Interviewer: A methionine at the end of a helix, just before a glycine-led loop, marks this site on bacterial small ribosomal subunit protein bS18.

The target sequence is: MAYRRRKKKIKKCRLCEMKLDYVDYKDTRLLSEFLTDKGKIIPKRLTGNCSKHQRMVKVAIKRARQMGLLPYLKI

The starting nanobody, numbered sequentially rather than by an antibody scheme, is: QLQLVESGGGLVQAGGSLRLSCTASGSTYSMGWFRQGPGKEREFVASIRVGSGSTYYVDSVKGRFTISRDNAKNTLYLQMNSLKSEDTAVYYCAAVTYARGRYRLHWGKGTRVTVSS

What kind of evidence do we have?

Designer: The structures are models and every effect on binding is estimated from them, with no experimental test. Each mutant is built on the best design so far, the reference, and compared with it.

Interviewer: What does S47I do to the nanobody?

Designer: It is predicted to be severely damaging. Binder S47 hydrogen-bonds to the backbone of that methionine, target M67, and with isoleucine the nanobody cannot be placed reliably. The lost hydroxyl, the added bulk or both may be responsible.

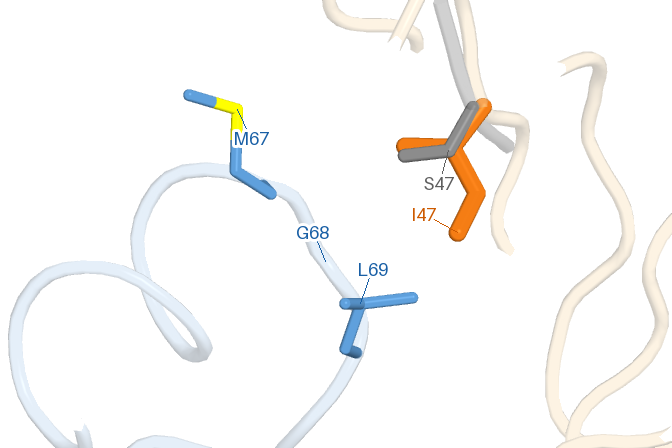
S47I beside target M67, G68 and L69, with the old side chain gray, the new one orange and target residues blue. These views use one predicted model apiece and draw its polar contacts as dashes; some don't hold up in repeat predictions, and the text doesn't count them.

Interviewer: And L105F?

Designer: Predicted affinity decreases sharply. Binder L105 rests against target K26 while its backbone hydrogen-bonds to target T28. The mutant has no convincing bound arrangement, perhaps because a rigid ring cannot fit where the main chain comes so close.

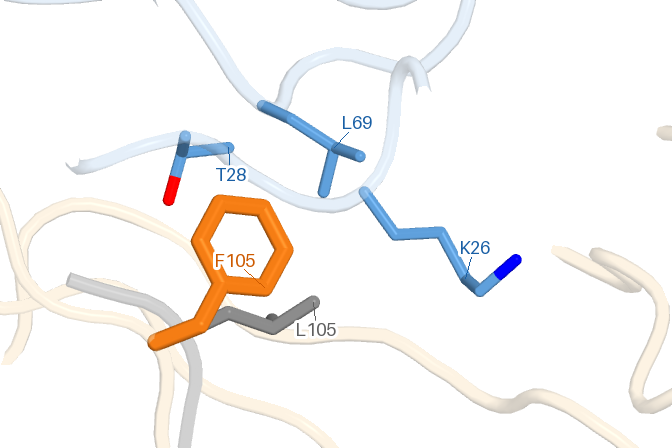
L105F laid onto the earlier design's pose, with target K26, T28 and L69.

Interviewer: How does R102Q fare?

Designer: This mutant is expected to be a stronger binder and becomes the reference. Binder R102 lies against target R29, bringing like charges together, whereas neutral glutamine only grazes target R29 and S32. Relief of repulsion probably outweighs the lost packing.

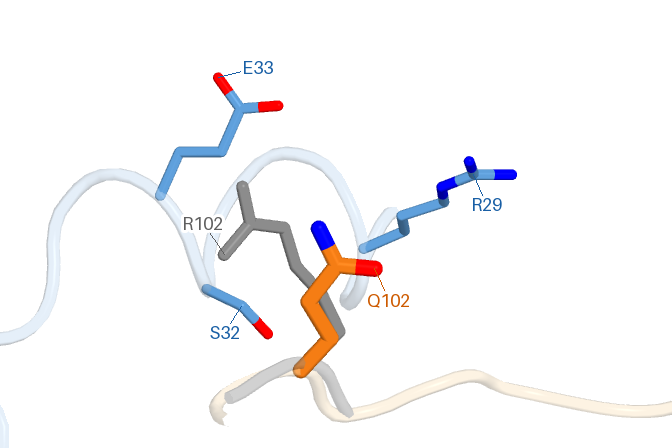
R102Q near target R29, S32 and E33.

Interviewer: What about V96I?

Designer: Predicted binding is improved, so the mutation is kept. Binder V96 meets target L69, and isoleucine retains that contact while also reaching target T28. Its extra carbon seems to fill a little spare room without giving up the branched, hydrophobic character of valine.

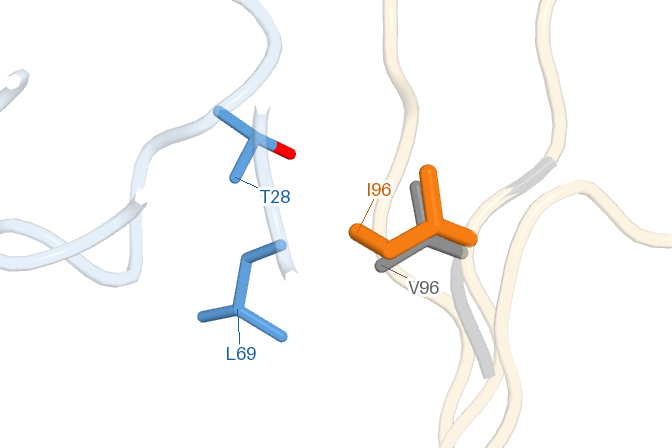
V96I with target T28 and L69.

Interviewer: What happens with S30T?

Designer: Predicted affinity increases, and T30 joins Q102 and I96 in the reference. Serine and threonine both hydrogen-bond to the backbone of target G68, but in the mutant binder R49 does so too. Threonine's methyl group may steady the local geometry, which would make the benefit indirect.

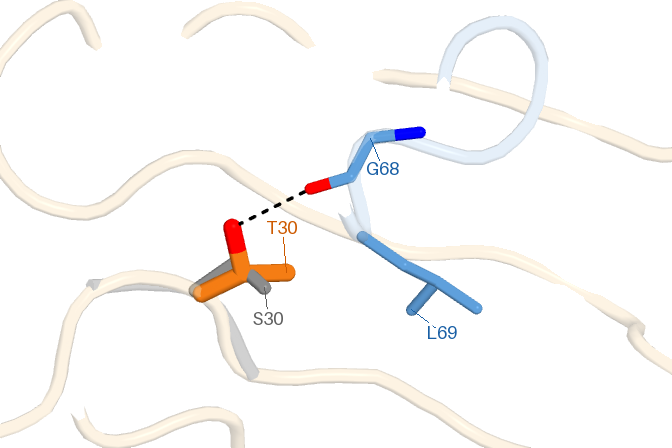
S30T beside target G68 and L69.

Interviewer: How does R49L compare?

Designer: It is expected to be a weaker binder, so arginine stays. Leucine still touches target G68, but its hydrocarbon side chain cannot donate the hydrogen bond that binder R49 makes to the backbone there. Packing alone appears to be a poor substitute.

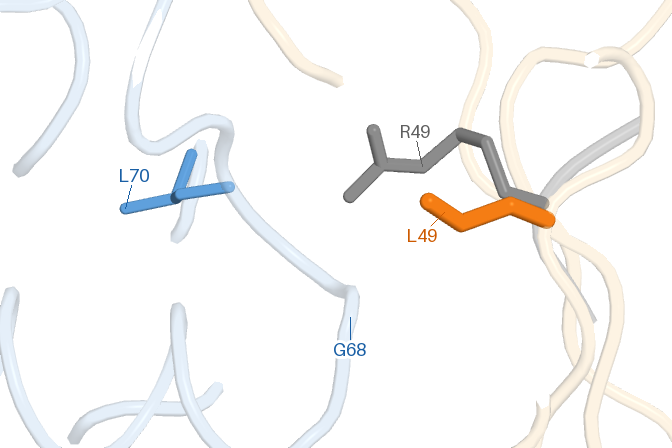
R49L with target G68 and L70.

Interviewer: And R104Y?

Designer: Predicted binding is essentially unchanged, and the reference keeps R104. That arginine sits against the like charge of target R29. Tyrosine preserves the contact without the charge, and binder Q102 settles against target S32. These changes look helpful, so the contacts leave the lack of gain unexplained.

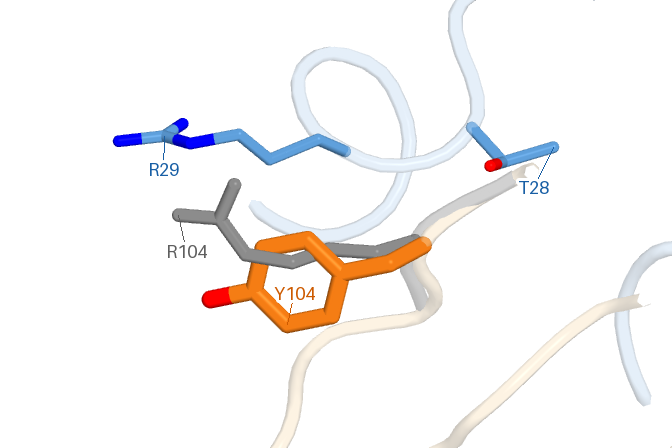
R104Y near target T28 and R29.

Interviewer: What does Y56F do?

Designer: It is predicted to be tolerated, with no advantage to carry forward. Either ring lies against target M67 and G68. That suggests the aromatic surface supplies the contact and the tyrosine hydroxyl adds little.

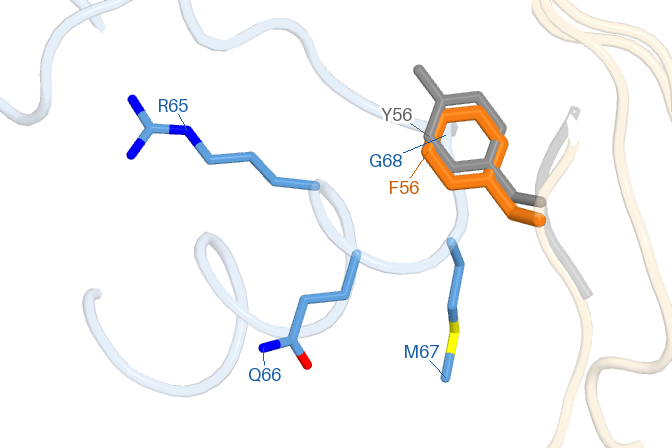
Y56F with target R65, Q66, M67 and G68.

Interviewer: What about S47W?

Designer: Predicted binding is greatly reduced. Serine's hydrogen bond to the target M67 backbone gives way to a complex too uncertain to interpret. Isoleucine and tryptophan differ in shape, but both are larger and lack the hydroxyl, so this position probably needs a small polar residue.

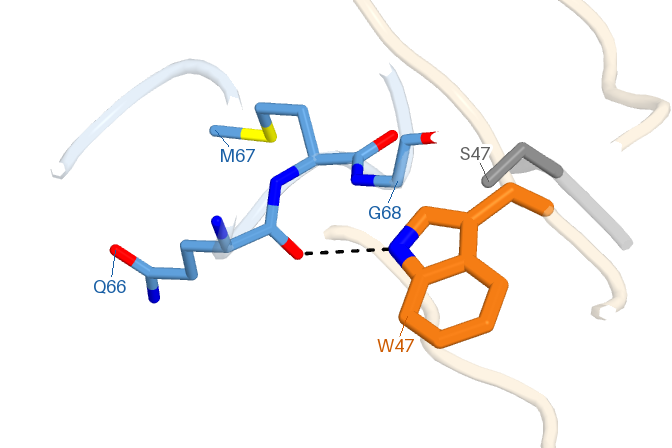
S47W beside target Q66, M67 and G68.

Interviewer: How does Q102W turn out?

Designer: Predicted affinity decreases, and glutamine remains. Where binder Q102 only brushes target R29 and S32, tryptophan presses against both and against target E33. Meanwhile binder R104 loses its packing against target R29. The big ring may disturb its own loop, at a cost the extra contact does not repay.

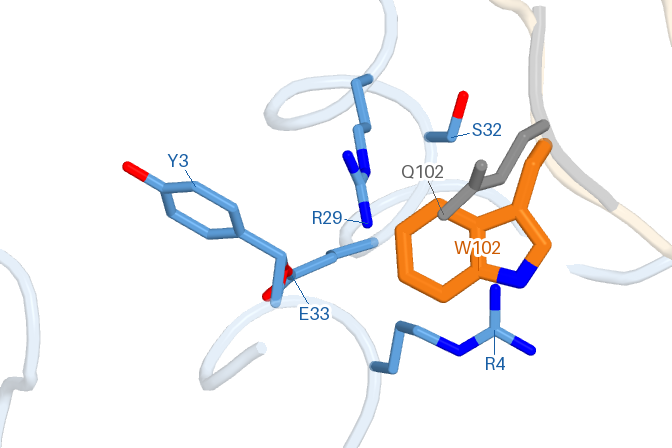
Q102W with target Y3, R4, R29, S32 and E33.

Interviewer: And the binder mutation Y29F?

Designer: Predicted affinity stays about level, so it is not adopted. In the reference, binder Y29 merely skims the target loop from G68 to P71. Phenylalanine sits more closely against target L70 and P71, a reasonable hydrophobic match that brings no evident benefit.

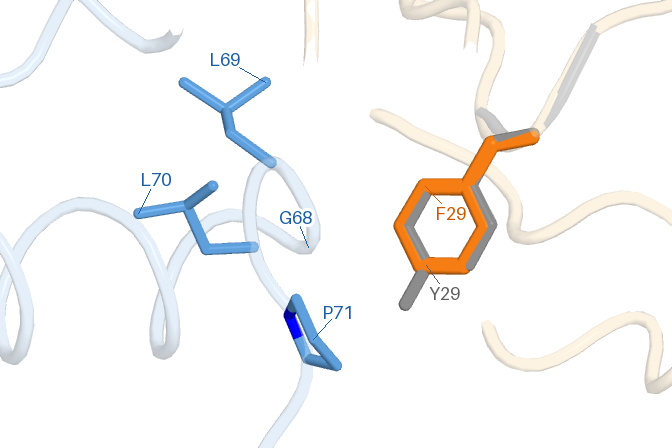
Binder Y29F beside target G68, L69, L70 and P71.

Interviewer: What comes of R49N?

Designer: This is expected to be a much weaker binder. Arginine hydrogen-bonds to the target G68 backbone, while the asparagine mutant has no dependable placement. Asparagine can donate hydrogen bonds but may be too short here. With the leucine result, that suggests both reach and a donor group matter.

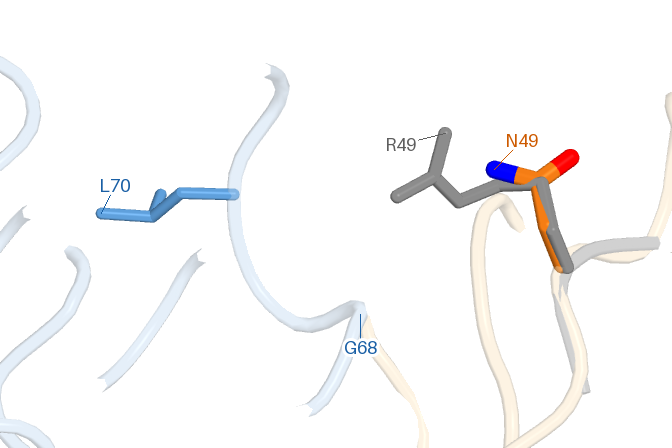
R49N laid onto the earlier design's pose, with target G68 and L70.

Interviewer: What does Y103L do?

Designer: The mutation is predicted to be highly damaging. The backbone of binder Y103 hydrogen-bonds to target T28 and S32 and to the backbone of target R29, and the residue also leans on target L70 and P71. Leucine could in principle keep those bonds, yet no trustworthy complex emerges. The ring may be what holds this stretch of main chain in position.

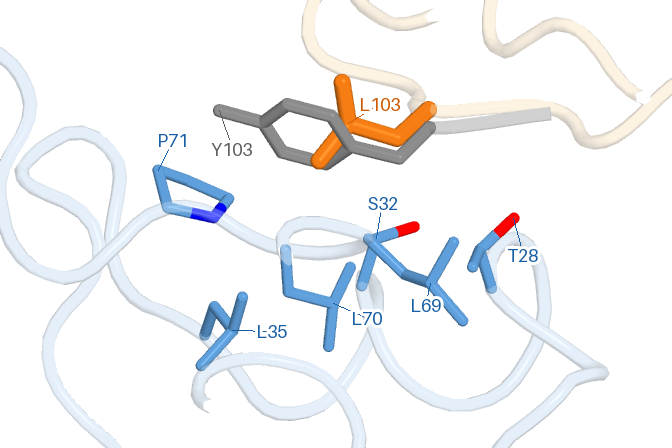
Y103L with target T28, S32, L35, L69, L70 and P71.

Interviewer: How about L105W?

Designer: Predicted binding is drastically reduced. Leucine offers packing against target K26 and a backbone hydrogen bond to target T28, and with tryptophan the binding mode is unresolved. Both aromatic replacements fare badly, which points to a space that suits leucine and cannot take a ring.

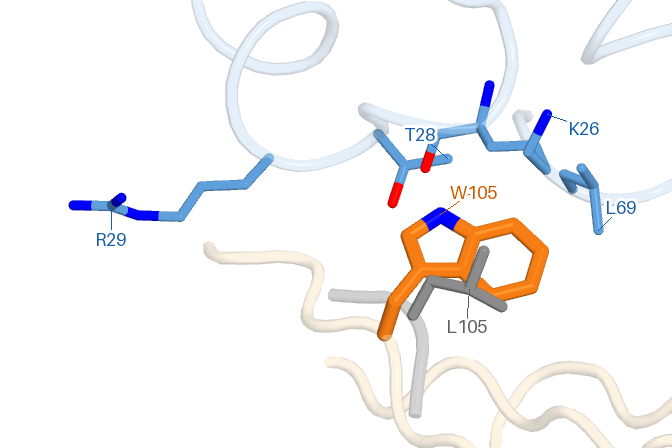
L105W laid onto the earlier design's pose, with target K26, T28, R29 and L69.

Interviewer: And I96N?

Designer: Predicted affinity decreases steeply. Binder I96 nestles against target T28 and L69. Asparagine still touches target T28 and hydrogen-bonds to it and to the target L69 backbone, but loses the packing against that leucine. Binder Y103 also trades its backbone hydrogen bond to target T28 for simple contact. The new polar bonds apparently cannot make up for lost hydrophobic packing and a disrupted neighboring bond.

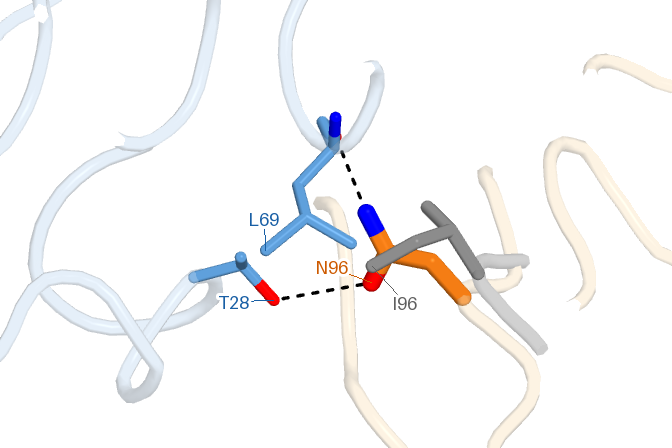
I96N beside target T28 and L69.

Interviewer: What happens with G101H?

Designer: Predicted binding is about unchanged, so glycine stays. Binder G101 hardly reaches target S32. Histidine hydrogen-bonds to the backbones of target S32 and L35, lies against target T36 and D37, and hydrogen-bonds to that aspartate too. The contacts do not explain why this yields no gain.

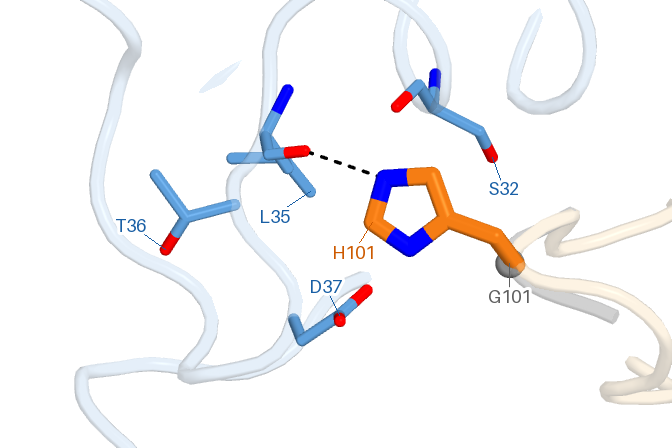
G101H with target S32, L35, T36 and D37.

Interviewer: Which design comes out best overall?

Designer: The one carrying S30T/V96I/R102Q. It is expected to be a much stronger binder than the starting nanobody, although confidence in its modeled interface is only moderate.

Its sequence is: QLQLVESGGGLVQAGGSLRLSCTASGSTYTMGWFRQGPGKEREFVASIRVGSGSTYYVDSVKGRFTISRDNAKNTLYLQMNSLKSEDTAVYYCAAITYARGQYRLHWGKGTRVTVSS

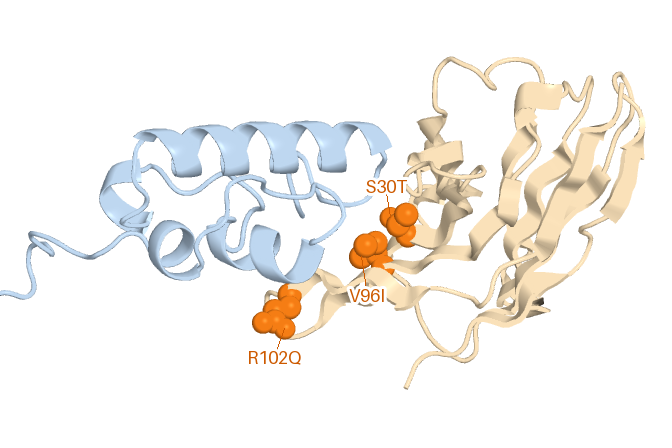
The whole final complex, with the target pale blue, the binder pale orange and the side chains of S30T/V96I/R102Q as orange spheres.

Interviewer: So what does this target want from a binder?

Designer: The predictions favor hydrogen bonds to the target backbone at M67 and G68, from side chains of suitable length: a small serine at binder position 47, threonine at 30 and a long arginine at 49. Around target K26, T28 and L69 they favor aliphatic packing, with isoleucine at binder position 96 and leucine at 105. They also favor keeping binder Y103, which links the target helix at T28 to S32 with the target loop at L70 and P71. At binder position 102, facing target R29, neutral glutamine does better than arginine or tryptophan.

Either tyrosine or phenylalanine serves at binder positions 29 and 56. Binder F34, F44 and W107 add aromatic contacts around target Y25, K26 and M67, though no mutant tests their importance.

The models argue against bulky residues at binder position 47, aromatic rings at 105, a polar amide at 96, shorter side chains at 49 and leucine in place of the ring at 103. Extra contacts alone, as at binder positions 101 and 102, are no assurance of better predicted binding.